# Tuning a minibinder against a Thoeris anti-defense 2-like protein

The target was the Thoeris anti-defense 2-like domain-containing protein from Caeruleovirus.

Target sequence: MGMNCHYYDNVLPLLEEGKKFRRESWHKDVFLYYIPGHELSAALKYGYGEYIGEPRFEGTVVMRTALNTLCMGYQPSDRDRDANDWTLVE

Starting binder: SLKMRKKKYIIKRNNDIIDALVEKVEAWEKKNGKLLAPSKATEFNDKGNELKDYLVEEGPGWSEAEIEAGLDEFEKIMDDLLDSLLQ

Here is the predicted structure of the unmutated complex.
Amino acid sequence: MGMNCHYYDNVLPLLEEGKKFRRESWHKDVFLYYIPGHELSAALKYGYGEYIGEPRFEGTVVMRTALNTLCMGYQPSDRDRDANDWTLVE
Amino acid sequence: SLKMRKKKYIIKRNNDIIDALVEKVEAWEKKNGKLLAPSKATEFNDKGNELKDYLVEEGPGWSEAEIEAGLDEFEKIMDDLLDSLLQ
């Protein structure tokens, strides 16, 4: 028994808490998760502290695809936004 | 219900079809000693999710023969796309 969420807007805060979600209709190995911005700081590649201070990464939602790639910057389609089959991934 | 059983069947068949195509990619990657480019993996994934979403939403209202035809078409479209991506 799994709990489904309706609307991506209800899923996003749970992703931000570290939970993983997918649409029931997606391939079984596809899911979303969230990377907080502070975990990306090691990728910063330019100088700091000049005129604008140290930049900070915003967090991002990432999709793991069925081909075992990570698609950064997931954006829900309109159908994803309205979907009622968002399910927790264990 | 009949519609829920058809929905579960469609999801399983879609998973099986995609699993077989993933094996095809893995074999290609092993043969060529390189990974499929991430942008191509995203294109394959997005098309698969789009077509699967359509089948899962509409297919439970179809006859069994129509469901099989839709799954066959899904497989053909995805296999053709993958062949083009593995060029």

Every structure and outcome here came from computational prediction, not from an experiment.

## Candidate 1: Ile11Val and Asp19Asn

On the binder's first helix, Ile11 rested against target Glu24, while Asp19 hydrogen-bonded to target His27 and formed a salt bridge with Lys28. Introducing these swaps lowered predicted affinity, so the starting design remained the baseline. No reliable complex emerged, but a shorter side chain and a lost charge may have weakened those contacts.

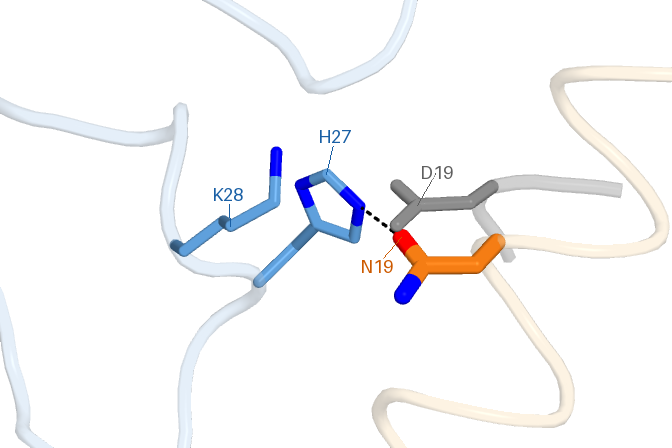
Asp19Asn near target His27 and Lys28, with the old side chain gray, the new one orange and target residues blue. Each close-up shows one of several predicted models, with close polar atoms joined by dashes; a bond that most other predictions lack is treated as absent in the text.

## Candidate 2: Asn15Thr and Asn45Phe

Binder Asn15 touched target His27 and hydrogen-bonded to the Lys28 backbone; Asn45, on the second helix, met target Thr65. The variant was expected to bind less tightly than the baseline. Its placement was uncertain, though threonine may have fallen short of that backbone, or phenylalanine fitted poorly.

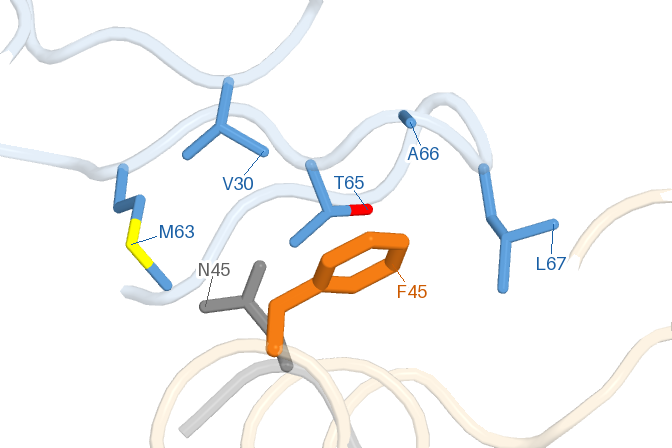
Asn45Phe among target Val30, Met63, Thr65, Ala66 and Leu67.

## Candidate 3: Asn15Ile and Ala41Ile

Binder Asn15 held the target's Lys28 backbone, and Ala41, on the second helix, nestled against target Leu67 and Thr69. This candidate was a far weaker predicted hit than the baseline, with no dependable binding arrangement. Isoleucine's side chain cannot hydrogen-bond, a possible cost at 15, and its bulk may have crowded position 41.

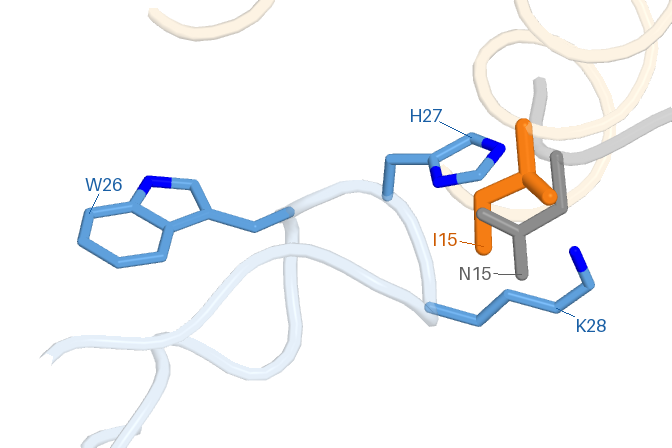
Asn15Ile beside target Trp26, His27 and Lys28.

## Candidate 4: Asp53Ala and Asp79Asn

Binder Asp53, on the second helix, formed salt bridges with target Arg23 and Arg79; binder Asp79, on the third, had no lasting target contact. According to the prediction, the variant bound about as well as the baseline, which was retained. Ala53 only grazed the target, but binder Glu57 picked up target Arg23 and Asn45 bonded to the target's Ala66 backbone, perhaps compensating.

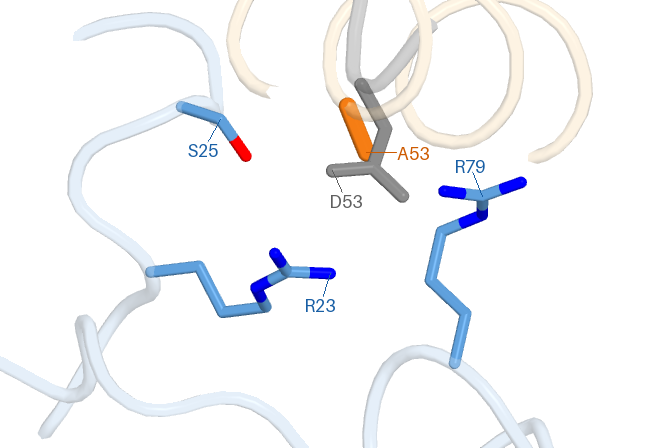
Asp53Ala with target Arg23, Ser25 and Arg79.

## Candidate 5: Lys7Arg and Ile18Leu

On the first helix, Lys7 paired with target Glu24 and Ile18 leaned on target His27. Modelled binding moved neither up nor down, and neither swap was kept. Arg7 bridged target Glu24 and Asp85, and Leu18 still met His27, although binder Asn15 no longer did. Conserving charge and hydrophobicity probably sufficed.

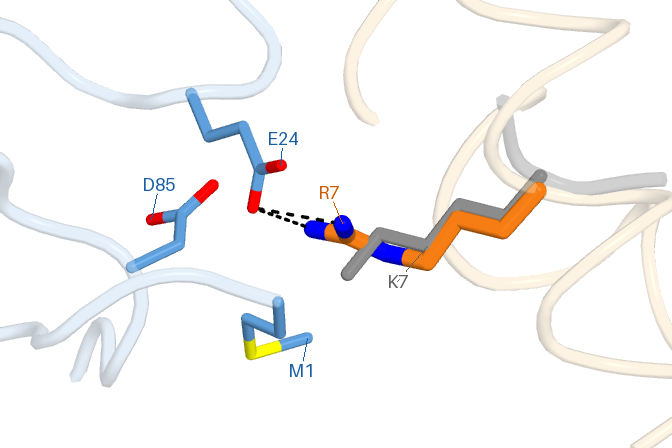
Lys7Arg with target Met1, Glu24 and Asp85.

## Candidate 6: Ile18Gln and Val22Ser

Binder Ile18 lay against target His27, and Val22, a helical turn along, against target Ala66 and Leu67. With these swaps, the binder was predicted to rank below the baseline. It could not be placed reliably; polar side chains, which are costly to pull out of water, plausibly suited this patch less.

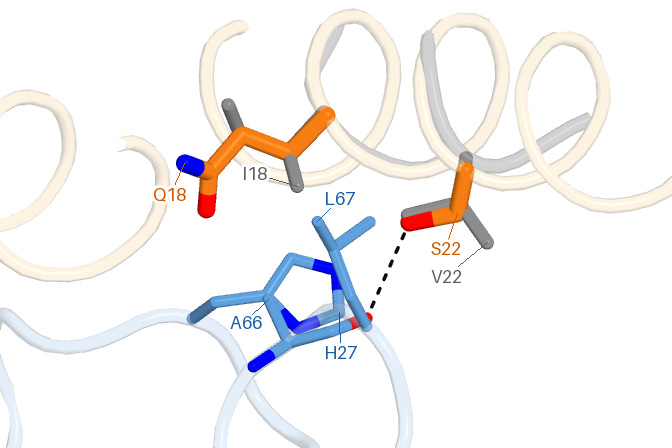
Ile18Gln and Val22Ser near target His27, Ala66 and Leu67.

## Candidate 7: Val22Ile and Ala41Ser

Binder Val22 touched target Ala66 and Leu67, while Ala41 touched Leu67 and Thr69. Introducing these swaps left predicted affinity about level, and the baseline stood. Ile22 kept only Ala66, whereas Ser41 kept both partners. Binder Asn45 gained a bond to the Ala66 backbone as Asn15 left target His27. Staying hydrophobic at 22 and small at 41 apparently made the changes tolerable.

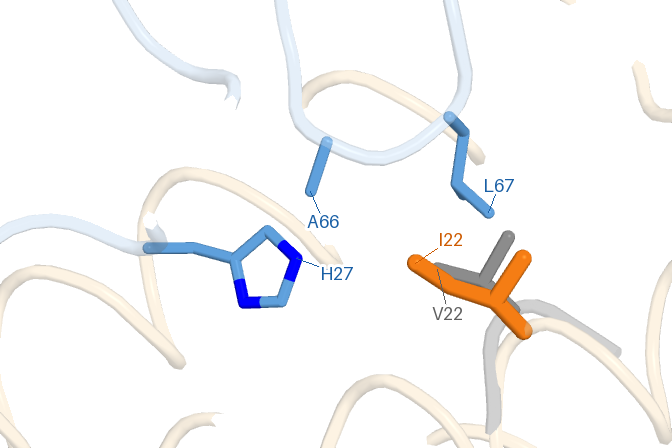
Val22Ile beside target His27, Ala66 and Leu67.

## Candidate 8: Ile18His and Asn49Trp

Binder Ile18 and Asn49 contacted neighboring target rings, His27 and Trp26 respectively. The variant was expected to bind far less tightly than the baseline. Without a trustworthy structure, crowding by tryptophan or histidine's greater polarity remained only possible explanations.

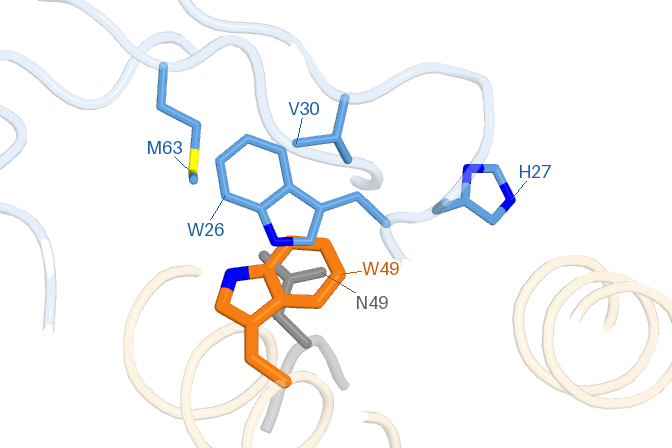
Asn49Trp among target Trp26, His27, Val30 and Met63.

## Candidate 9: Lys12Asp and Leu21Asn

Neither Lys12 nor Leu21, both on the binder's first helix, consistently touched the target. This candidate was a stronger predicted hit and became the baseline. The new residues made no stable target contacts either, so contacts did not explain the gain.

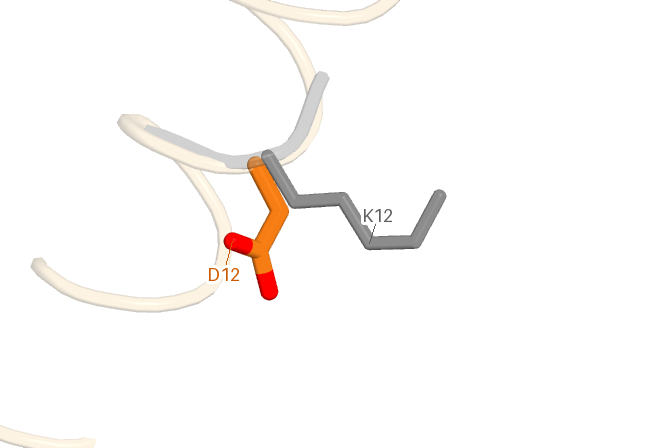
Lys12Asp, with no target residue near enough to draw.

## Candidate 10: Lys52Ser and Asp53Glu

On the second helix, Lys52 lay across target Trp26 and His27, and Asp53 bridged target Arg23 and Arg79. According to the prediction, the variant bound far better than the baseline, and both swaps were carried forward.

Ser52 hydrogen-bonded to the target's Ser25 backbone. Glu53 kept both salt bridges and also packed against Arg79, while binder Glu57 engaged both arginines. A smaller residue beside a longer acid may have let the helix settle against this positive patch, though neither swap was tested alone.

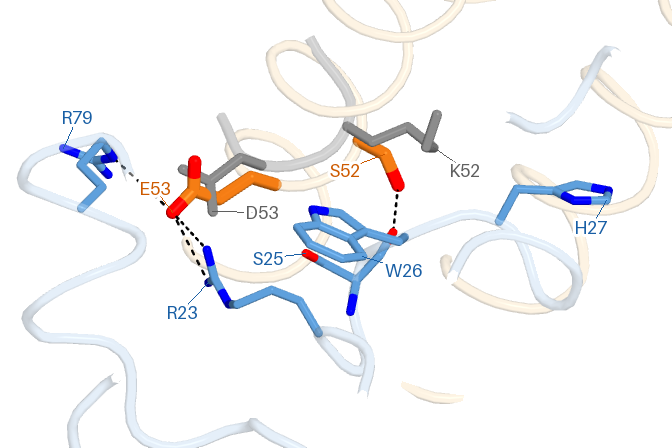
Lys52Ser and Asp53Glu with target Arg23, Ser25, Trp26, His27 and Arg79.

## Candidate 11: Ile11Tyr and Ser52Asn

Binder Ile11 contacted target Glu24, and Ser52 held the target's Ser25 backbone. Modelled binding moved downward from the baseline. Tyr11 hydrogen-bonded to target Arg22, but Asn52 merely brushed the target, binder Lys7 lost its Glu24 salt bridge, and Glu53 stopped packing against target Arg79. These losses probably outweighed the new bond.

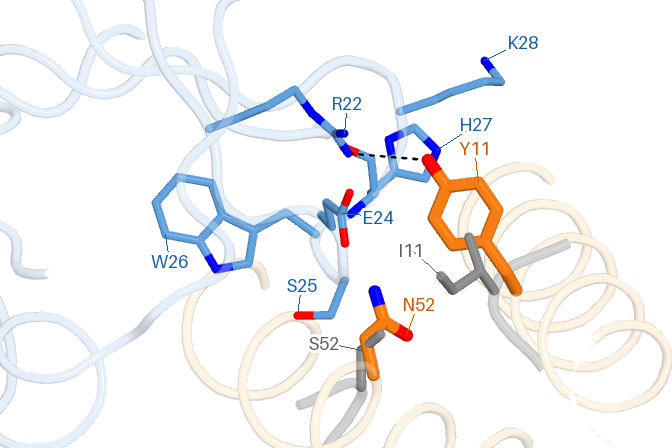
Ile11Tyr and Ser52Asn near target Arg22, Glu24, Ser25, Trp26 and His27.

## Candidate 12: Asn45Tyr and Ser52Tyr

Binder Asn45 touched target Thr65 and bonded to the Ala66 backbone, while Ser52 bonded to target Ser25. With two tyrosines, the binder was predicted to rank far below the baseline. Tyr45 met target Thr65 and Cys71 but lost the backbone bond; Tyr52 covered target Ser25 through His27, bonding to the Trp26 backbone. Binder Ile11 and Ala41 lost their contacts, suggesting that the rings propped the surfaces apart.

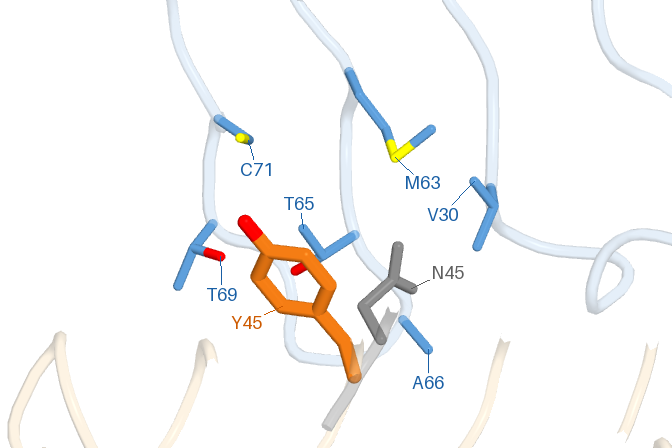
Asn45Tyr among target Met63, Thr65, Ala66, Thr69 and Cys71.

## Candidate 13: Asn45Gln and Asp46Tyr

Binder Asn45 engaged target Thr65 and Ala66, whereas its neighbor Asp46 had no regular target partner. Introducing these swaps raised predicted affinity, making this the new baseline.

Gln45 kept Thr65 and the Ala66 backbone bond while reaching target Val30 and Met63. Tyr46 settled against target Met63, Cys71 and Tyr74, and binder Pro38 and Thr42 gained target Thr69 and Cys71 respectively. Together, the longer amide and the ring probably buried more hydrophobic surface without sacrificing the hydrogen bond.

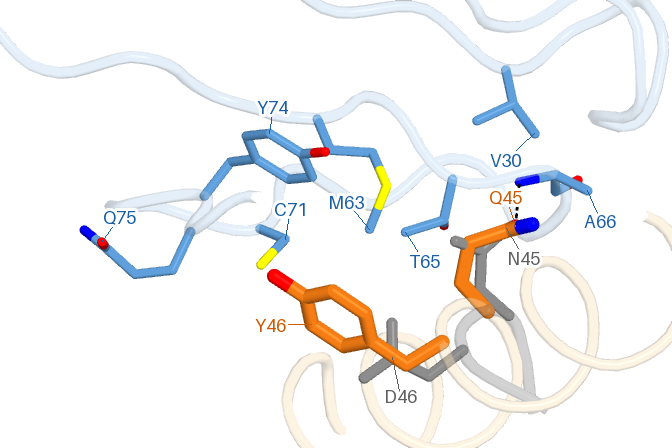
Asn45Gln and Asp46Tyr with target Val30, Met63, Thr65, Ala66, Cys71 and Tyr74.

## Candidate 14: Phe44Ile and Asn49Val

On the second helix, Phe44 pressed against target Leu67 and Asn49 against target Trp26. The variant was expected to bind far less tightly than the baseline. Ile44 retained Leu67, but Val49 scarcely reached Trp26, which binder Glu53 now engaged. Binder Pro38 and Ala41 lost their contacts, so the two beta-branched residues may have altered how the helix sat.

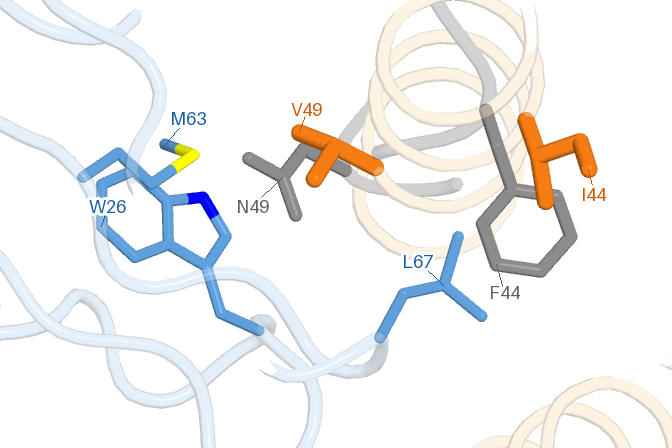
Phe44Ile and Asn49Val near target Trp26, Met63 and Leu67.

## Candidate 15: Gln45Tyr and Tyr46His

Binder Gln45 and Tyr46 covered the patch around target Met63, with Gln45 also holding the Ala66 backbone. This candidate was a far weaker predicted hit than the baseline. Tyr45 touched target Met63, Thr65 and Cys71 without that bond, His46 found no lasting partner, and binder Pro38 and Ala41 disengaged. As in candidates 2 and 12, a ring at 45 seemed unfavorable, although it was never tested alone.

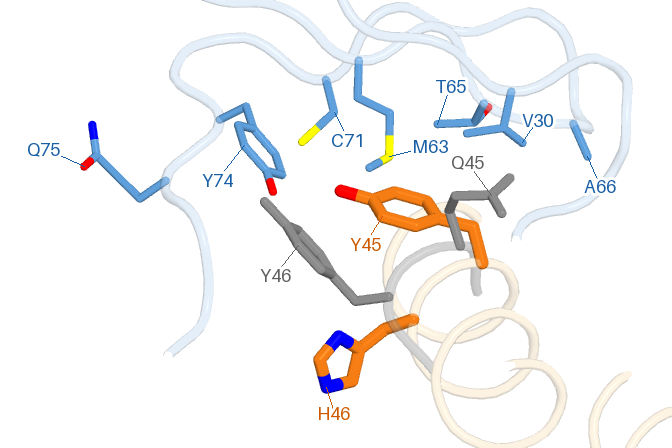
Gln45Tyr and Tyr46His among target Met63, Thr65, Ala66, Cys71 and Tyr74.

## Candidate 16: Thr42Asp and Phe44Asp

Binder Thr42 touched target Cys71, and Phe44 covered target Leu67. According to the prediction, the variant bound far worse than the baseline. No convincing complex formed, plausibly because burying negative charges against nonpolar side chains is costly.

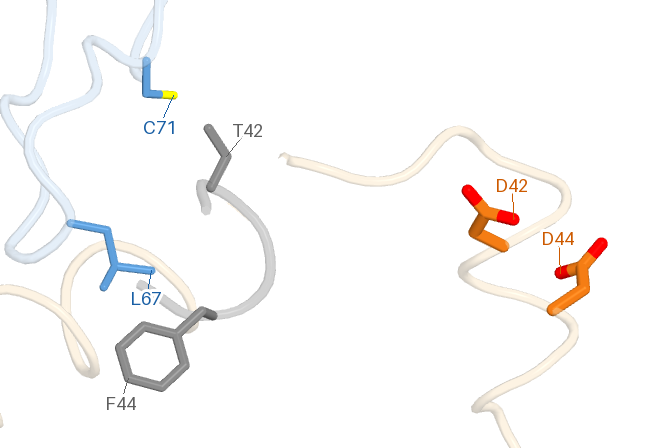
Thr42Asp and Phe44Asp, overlaid on the baseline's pose, beside target Leu67 and Cys71.

## What this target wants from a binder

Candidate 13 was the best design, with predicted binding far better than the start. It carried Lys12Asp, Leu21Asn, Asn45Gln, Asp46Tyr, Lys52Ser and Asp53Glu.

Final binder: SLKMRKKKYIIDRNNDIIDANVEKVEAWEKKNGKLLAPSKATEFQYKGNELSEYLVEEGPGWSEAEIEAGLDEFEKIMDDLLDSLLQ

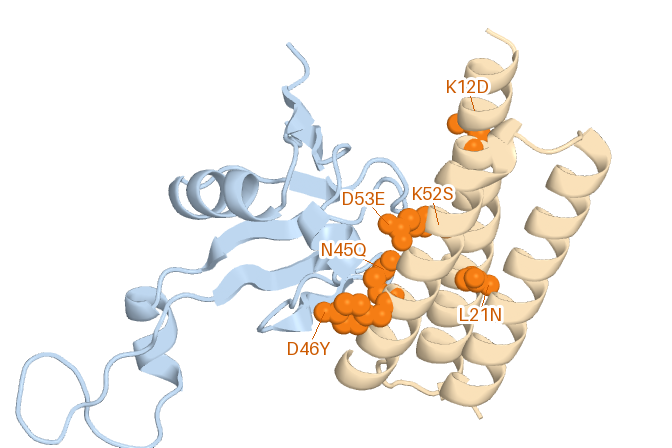
The final complex, with the target pale blue, the binder pale orange and side chains changed from the start as orange spheres.

On the binder's first helix, the predictions favored a positive charge at 7 and isoleucine at 11 for target Glu24, with Asn15 and Asp19 for target His27 and Lys28. Hydrophobic residues at 18 and 22 suited target His27, Ala66 and Leu67.

On the second, they favored a small residue at 41 and phenylalanine at 44 around target Leu67, with Gln45 and Tyr46 over the target's Met63 patch. Further along, they favored Asn49 against target Trp26, a small hydrogen-bonding residue at 52, and glutamates at 53 and 57 facing target Arg23 and Arg79.

They disfavored rings at binder positions 45, 49 and 52, polar or charged replacements at 18, 22 and 44, and new contacts won at the expense of Ala41's packing. Because every swap came paired, these preferences for single positions remained inferences.